# Design review: a nanobody against bacterial acylphosphatase

The target, a bacterial acylphosphatase: MEARAEIIVNGLVQGVGFRYFVYREAQSLGLNGFVKNLYTGEVLTVVEGDKALIEELIKKIKIGPMHASVKNCFVNWQETKNEFDDFNIR

The starting binder, a 116-residue nanobody (VHH): QLQLVESGGGLVQAGGSLRLSCTASGSTGNMGWFRQGPGKEREFVAYIPPSGDRTYYADSVKGRFTISRDNAKNTLYLQMNSLKSEDTAVYYCAAKDLIRPGGLVWGKGTRVTVSS

Structure prediction before any mutation:
Amino acid sequence: MEARAEIIVNGLVQGVGFRYFVYREAQSLGLNGFVKNLYTGEVLTVVEGDKALIEELIKKIKIGPMHASVKNCFVNWQETKNEFDDFNIR
Amino acid sequence: QLQLVESGGGLVQAGGSLRLSCTASGSTGNMGWFRQGPGKEREFVAYIPPSGDRTYYADSVKGRFTISRDNAKNTLYLQMNSLKSEDTAVYYCAAKDLIRPGGLVWGKGTRVTVSS
């Protein structure tokens, strides 16, 4: 089932290679969208693809790269808009 | 249009092994295996990108199942070892089409029955 998720993590998540970590996992899972740092210190991931594969990405995001410390992970599930054809760092 | 054909399913005793194959009609992007057990939703089993440099497994199959691909043959494999009754399902091949945008393309499935 195709789906869309907007995923926000807080904690020690900026300046630790988090966006590159998410980019690599999303590419390997064949998911489309983007990851960006928010001005308030969170990392936002917007992703579209198969729901089960998005769930695998969320598991990776909750762990994060070696130097990250993810405190909370908020997921907003939506119907896909099919607005992305690749996955980018913004 | 990309087509996927699974094979290798059958009846096997618990603790046994099976190897599933999926042949694609052309080149593919990421590929994977999903399964649907009786009365259950389809669930993720394993997934592999074209490079084969990363593999993903559901927790329930880690250490027992191995996904691999042969890009020259457009073929995806699933080696299933130490099979359990809980592995009984229809197994579906899925792939990203390199040419047409959209979601995963699905095969028709191959049935695996694990008897105790």

The site centres on two helical stretches of the target, R24 to L29 and A52 to K60. There L29 and L53 offer a hydrophobic patch, bordered by S28 and charged residues such as E25, E56 and K60. Beside the helices, the target presents a mostly polar surface of strands and loops, including E2, G30, N32, E48, D50 and D85.

Residues are numbered sequentially along each chain, without an antibody numbering scheme. All structures here are computer models, and every effect on binding is predicted from them rather than measured. Each variant is compared with its parent, the best design up to that point.

## N30Y

The binder's N30, in its first antigen-binding loop, hydrogen bonds to the backbone of target Q27 and S28 at the end of a helix. Tyrosine here is predicted to diminish binding sharply. The variant has no reliable modelled placement, so its contacts are unknown, but the ring may be too bulky to sit so near the target backbone.

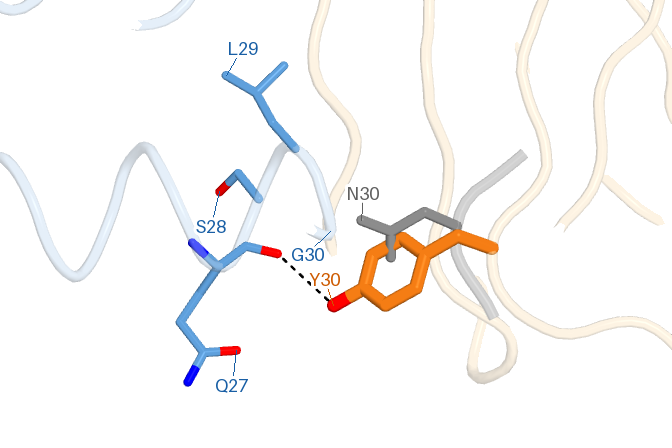
N30Y beside target Q27, S28, L29 and G30, with the old side chain in gray, the new one in orange and target residues in blue. The close-ups each come from a single predicted structure, whose polar contacts are dashed; a bond that most other predictions lack is treated as absent in the text.

## P49S

P49 of the binder only grazes target S28. The change to serine is predicted to boost binding, and this variant becomes the parent. S49 now rests against S28, and binder N30 gains contact with target G30. A smaller, less constrained residue may let the binder settle closer to the helix end.

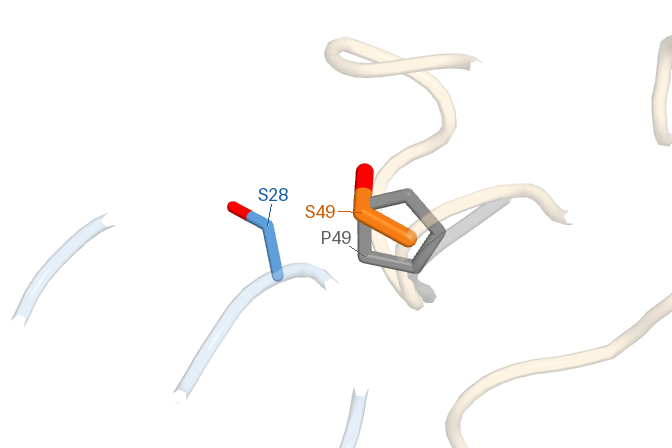
P49S next to target S28.

## K96N

Binder K96 makes marginal contact with target G30 and N32. With asparagine, predicted binding is greatly diminished, and modelling yields no trustworthy complex. The parent's faint contacts do not explain so large a loss, though lysine's reach or charge may matter.

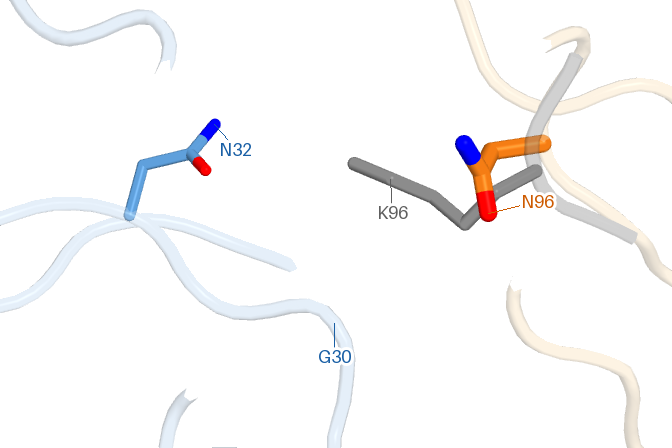
K96N laid onto the parent's pose, with target G30 and N32.

## N30F

In the parent, binder N30 bonds to the backbone of target Q27 and S28 and also touches G30. Phenylalanine is predicted to diminish binding severely. No dependable arrangement emerges, as with tyrosine, which suggests that the trouble lies in the ring they share.

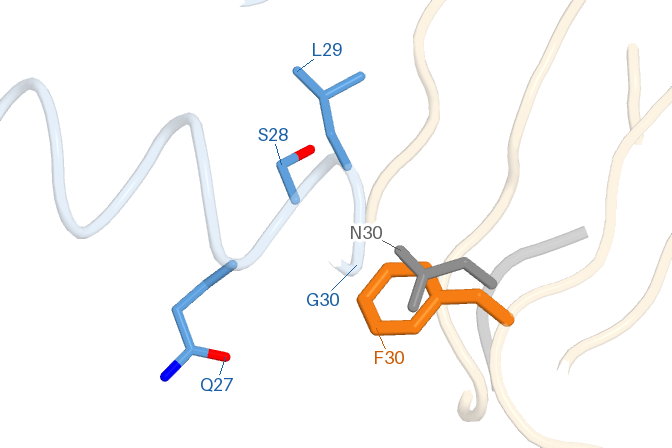
N30F with target residues Q27 through G30.

## R54Y

The binder's R54 forms a salt bridge with target E25, and both touches and hydrogen bonds to S28. Tyrosine brings a large drop in predicted binding. The variant cannot be placed with confidence. A neutral ring cannot pair with E25 as a positive charge does, which is a plausible cause.

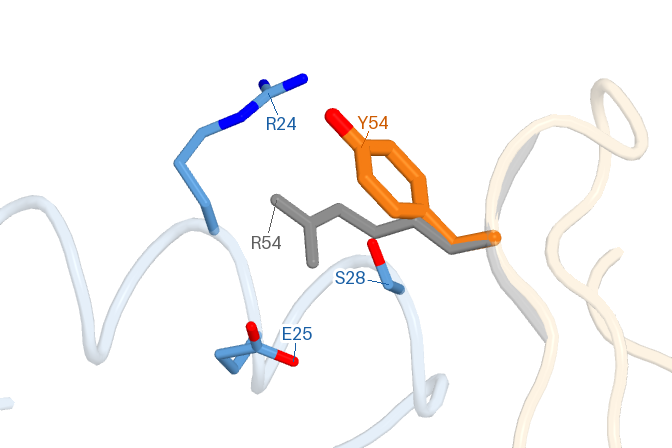
R54Y near target R24, E25 and S28.

## N30L

Leucine replaces binder N30, whose amide bonds to the backbone of target Q27 and S28 beside G30. The change is predicted to diminish binding heavily, and it leaves the bound geometry uncertain. Leucine is close to asparagine in size, so its branched, nonpolar tip probably gives up the hydrogen bonds without fitting well enough to compensate.

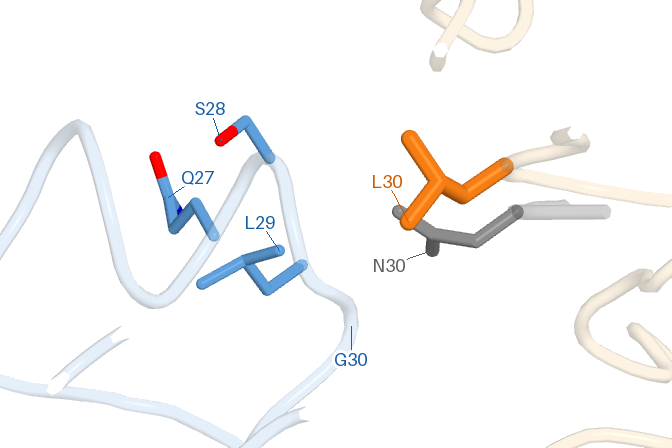
N30L against target Q27, S28, L29 and G30.

## Y56W

Binder Y56 lies against target S28, L29 and K60 and hydrogen bonds to E25. Predicted binding is much diminished by tryptophan, and no convincing placement is found. The larger ring system lacks tyrosine's hydroxyl and may be unable to cover L29 while bonding to E25.

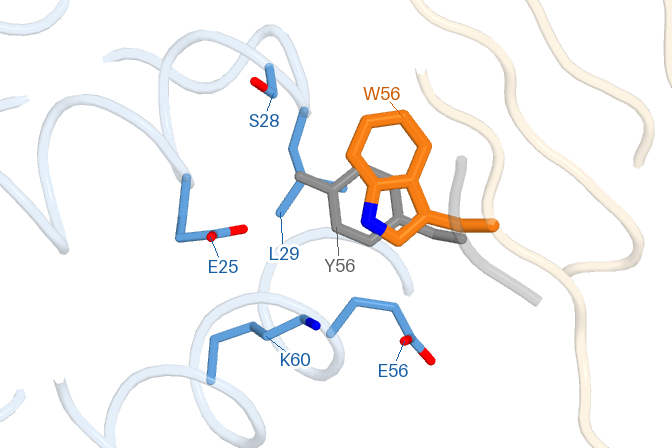
Y56W among target E25, S28, L29, E56 and K60.

## Y56D

Aspartate takes the place of the same binder tyrosine, which spans target E25, S28, L29 and K60. This is predicted to diminish binding drastically. There is no reliable structure to inspect, but aspartate would remove the ring from L29 and bring a negative charge near the target's E25 and E56.

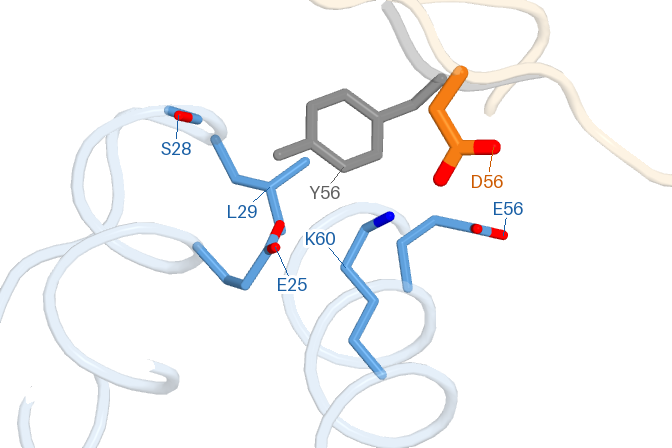
Y56D with target E25, S28, L29, E56 and K60.

## Y47M

Y47 of the binder covers target L29 and L53. Methionine leaves predicted binding essentially unchanged, so the parent keeps tyrosine. M47 touches the same leucines. Binder F34, R54 and K96 gain contact with target L53, R24 and G30 respectively, while binder F44 loses target A52. The position appears to need hydrophobic surface more than a ring.

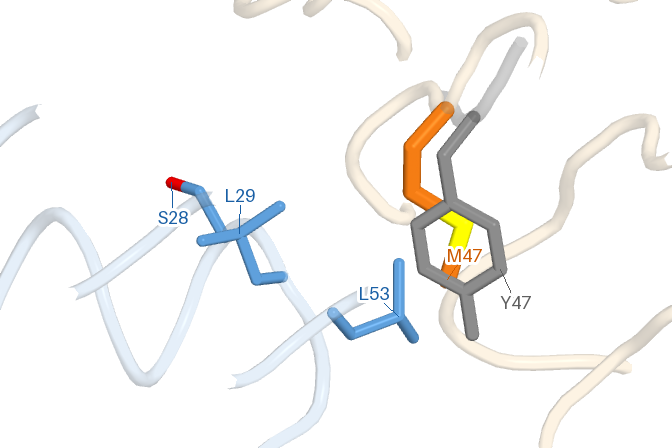
Y47M beside target S28, L29 and L53.

## G102N

G102, in the binder's third antigen-binding loop, has no consistent contact with the target. Asparagine is predicted to boost binding and joins P49S in the parent. N102 itself only brushes target N32, N82, F84 and D85. However, binder K96 now meets target G30, and both K96 and the backbone of binder P101 hydrogen bond to target N32. The benefit may therefore be indirect, coming from a better seated loop.

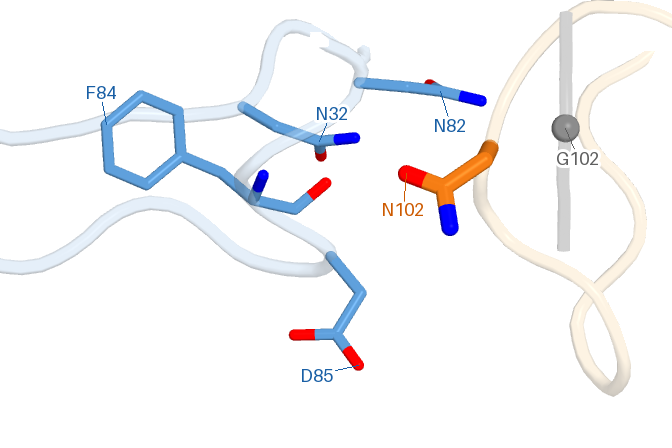
G102N near target N32, N82, F84 and D85.

## Y56W on the P49S/G102N parent

In this parent, binder Y56 bonds to target E25 and leans on S28 and L29. Tryptophan is again predicted to diminish binding greatly. W56 still touches S28 and L29 but lacks the E25 bond. Binder N30 loses target Q27 and G30, and binder S49 loses S28. Binder R54 gains a bond to S28 but approaches the like charge of target K60. The larger ring seems to unsettle its neighbours.

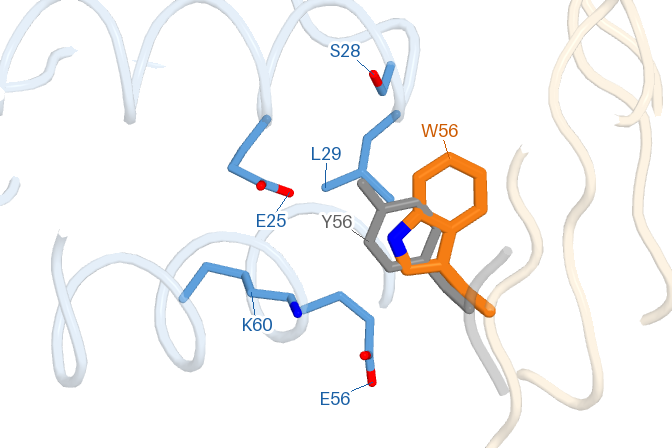
Y56W in the P49S/G102N background, with target E25, S28, L29, E56 and K60.

## P101Y

Binder P101 rests on target D85, and its backbone hydrogen bonds to target N32. Predicted binding falls steeply with tyrosine. Y101 holds no lasting contact, and a new bond from binder N102 to N32 does not make up the loss. Proline probably holds the loop in a shape that presents its backbone to the target.

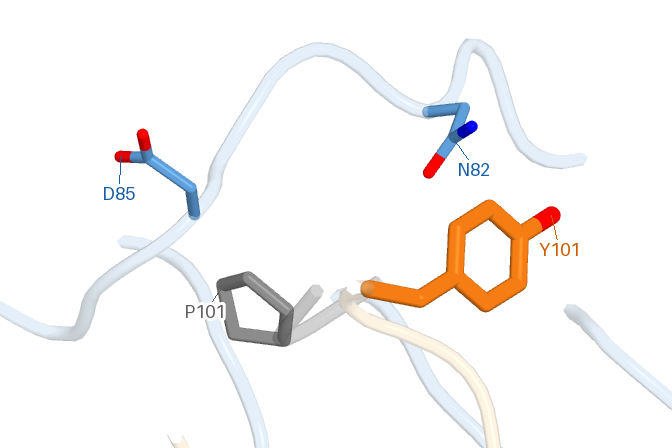
P101Y with target N82 and D85.

## P101N

Here asparagine replaces binder P101, the partner of target N32 and D85. The change is predicted to diminish binding, though less than tyrosine does. N101 keeps the D85 contact, but neither its backbone nor binder K96 bonds to N32, and binder N30 loses target G30. This again suggests a role for proline in shaping the loop.

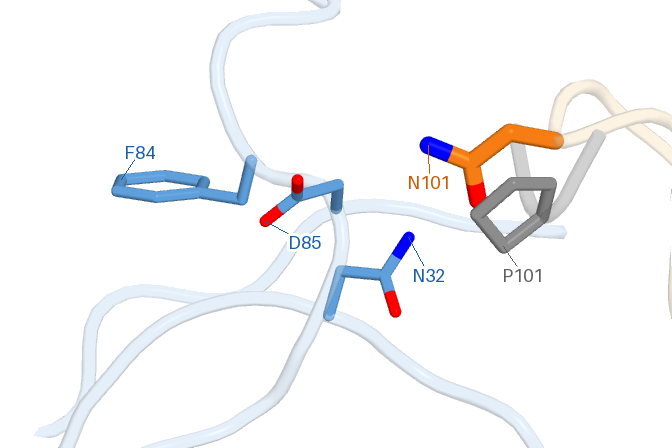
P101N beside target N32, F84 and D85.

## Y56I

The binder's Y56 combines a hydrogen bond to target E25 with packing against S28 and L29. Isoleucine diminishes predicted binding. It preserves that packing but cannot bond to E25, and binder F44 and S49 lose contact with target A52 and S28 respectively. Hydrophobic contact alone appears insufficient here.

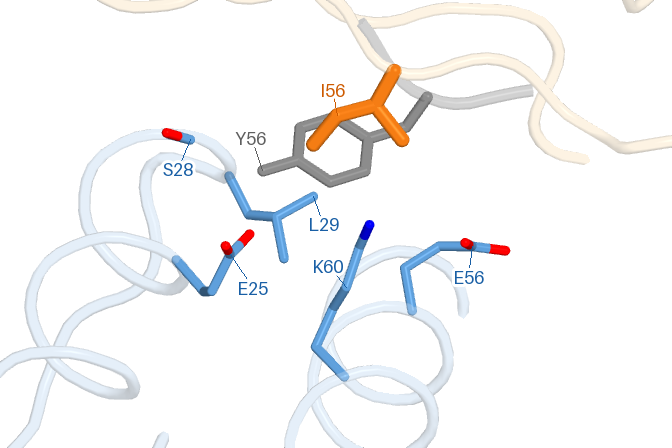
Y56I among target E25, S28, L29, E56 and K60.

## N30Q

Glutamine lengthens binder N30, which bonds to the backbone of target Q27 and S28 and touches G30. Predicted binding holds about level, and the parent stands. Q30 keeps the Q27 bond and lies along S28, L29 and G30. Meanwhile, binder K96 and P101 lose their bonds to target N32, and P101 leaves D85. The longer amide seems to fit locally, with its added packing perhaps offset by those losses.

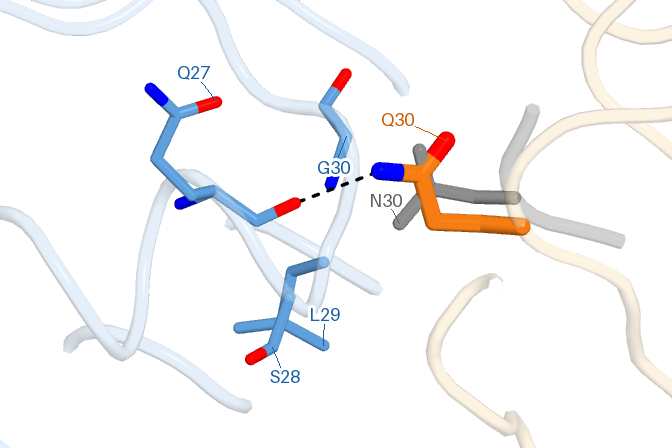
N30Q alongside target Q27, S28, L29 and G30.

## R54N

Binder R54 pairs with target E25 and touches S28, while sitting close to the positive charge of target R24. Asparagine is predicted to diminish binding by a wide margin. N54 touches and hydrogen bonds to S28, but the salt bridge is gone. Together with R54Y, this suggests that pairing with E25 outweighs any repulsion from R24.

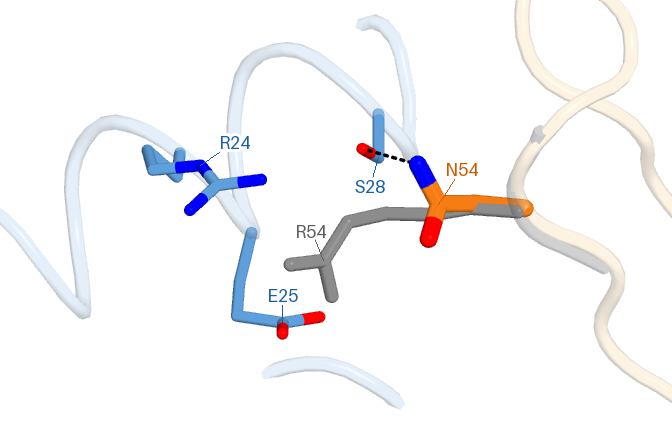
R54N with target R24, E25 and S28.

## N30P

Proline replaces binder N30, which hydrogen bonds to the backbone of target Q27 and S28 and contacts G30. The change is predicted to boost binding strongly, making N30P/P49S/G102N the parent.

P30 gives up the hydrogen bonds and nestles against target S28, L29 and G30. Binder N102 gains contact with target E2 and hydrogen bonds to N32 and E48, while binder F34 loses target D50. Proline's compact ring may fit where leucine and the aromatics project too far, and its rigidity may help position the third loop.

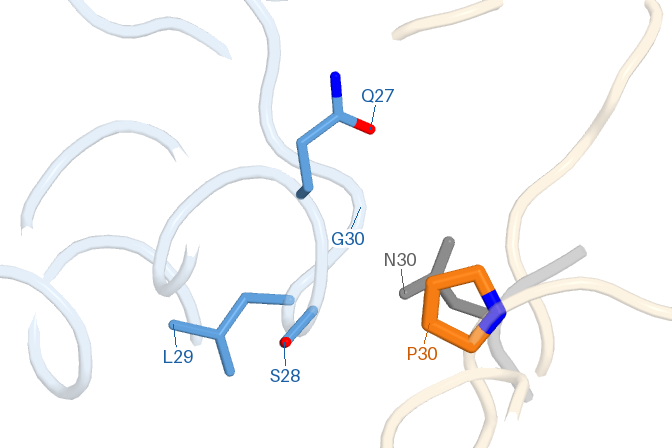
N30P beside target Q27, S28, L29 and G30.

## Y56V

Binder Y56 now contacts target S28, L29 and K60 and retains its bond to E25. With valine, predicted binding is sharply diminished. V56 touches target L29 and E56, and binder F34 picks up target L53. The short side chain no longer reaches E25, S28 or K60, which probably accounts for the loss.

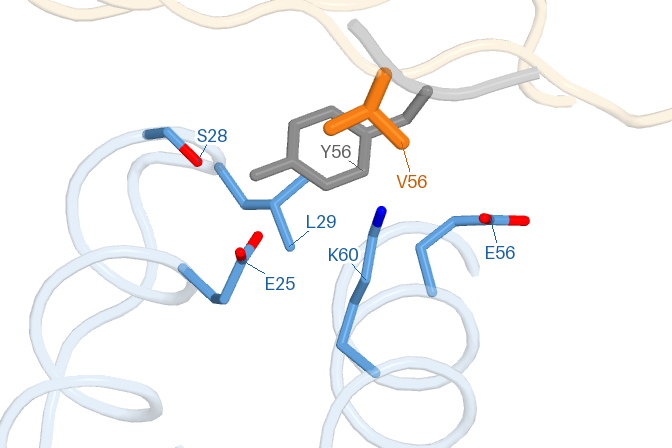
Y56V near target E25, S28, L29, E56 and K60.

## G103D

G103 of the binder lies just within reach of target E2. Aspartate is predicted to diminish binding severely. D103 finds no stable partner, and binder N102 loses its contacts with target E2 and E48, although binder F34 regains target D50. The acidic surface may repel the added negative charge, or the loop may need a backbone shape that glycine adopts most easily.

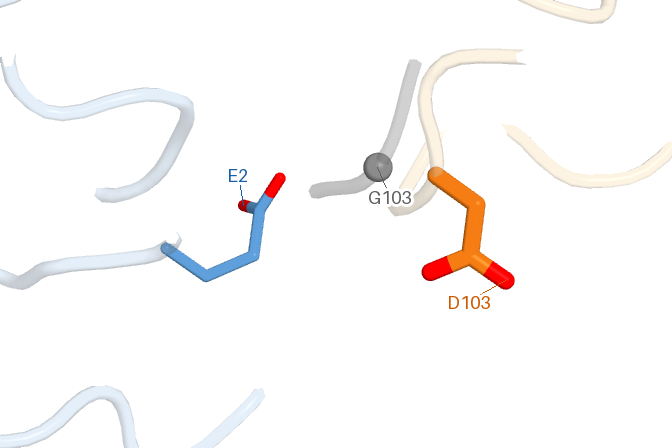
G103D next to target E2.

## N30P/P49S/G102N

The best design carries P49S, G102N and N30P, adopted in that order. Together they are predicted to boost binding greatly over the start.

Its sequence: QLQLVESGGGLVQAGGSLRLSCTASGSTGPMGWFRQGPGKEREFVAYISPSGDRTYYADSVKGRFTISRDNAKNTLYLQMNSLKSEDTAVYYCAAKDLIRPNGLVWGKGTRVTVSS

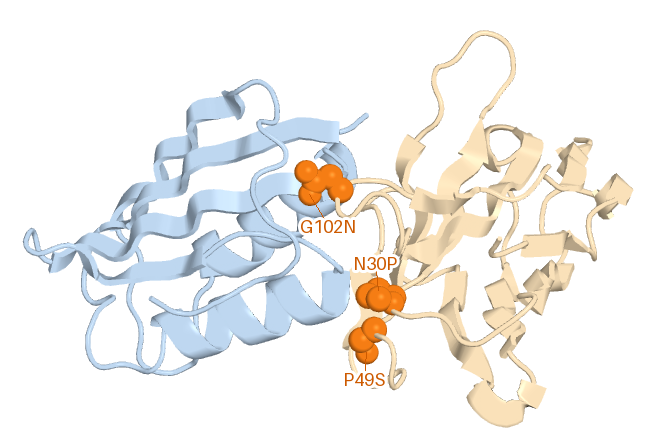
The whole N30P/P49S/G102N complex, with the target in pale blue, the binder in pale orange and the side chains that differ from the start as orange spheres.

## What the predictions favor on this target

The confidently modelled final interface has a hydrophobic centre, where binder F44 and Y47 cover target L29, A52 and L53. Methionine serves about as well as tyrosine at position 47. Beside this patch, the predictions favor engaging target E25 through both the positive charge of binder R54 and the hydroxyl of binder Y56, whose ring also covers S28 and L29. Every replacement tried at either position diminishes predicted binding.

Near target S28 to G30, the predictions favor compact binder residues: serine at 49 and proline at 30. Asparagine and glutamine are tolerated at 30, whereas leucine and aromatic rings are best avoided.

On the polar flank, they favor a binder loop that gathers around target N32, with a long lysine at 96, a rigid proline at 101 and a hydrogen-bonding asparagine at 102. Binder D59, R100 and L104 also meet target K59, E2 and D50 respectively, though no variant tests their contribution. Within this loop, the predictions argue against shortening K96, replacing P101, or trading G103 for an acidic residue near the target's E2 and E48.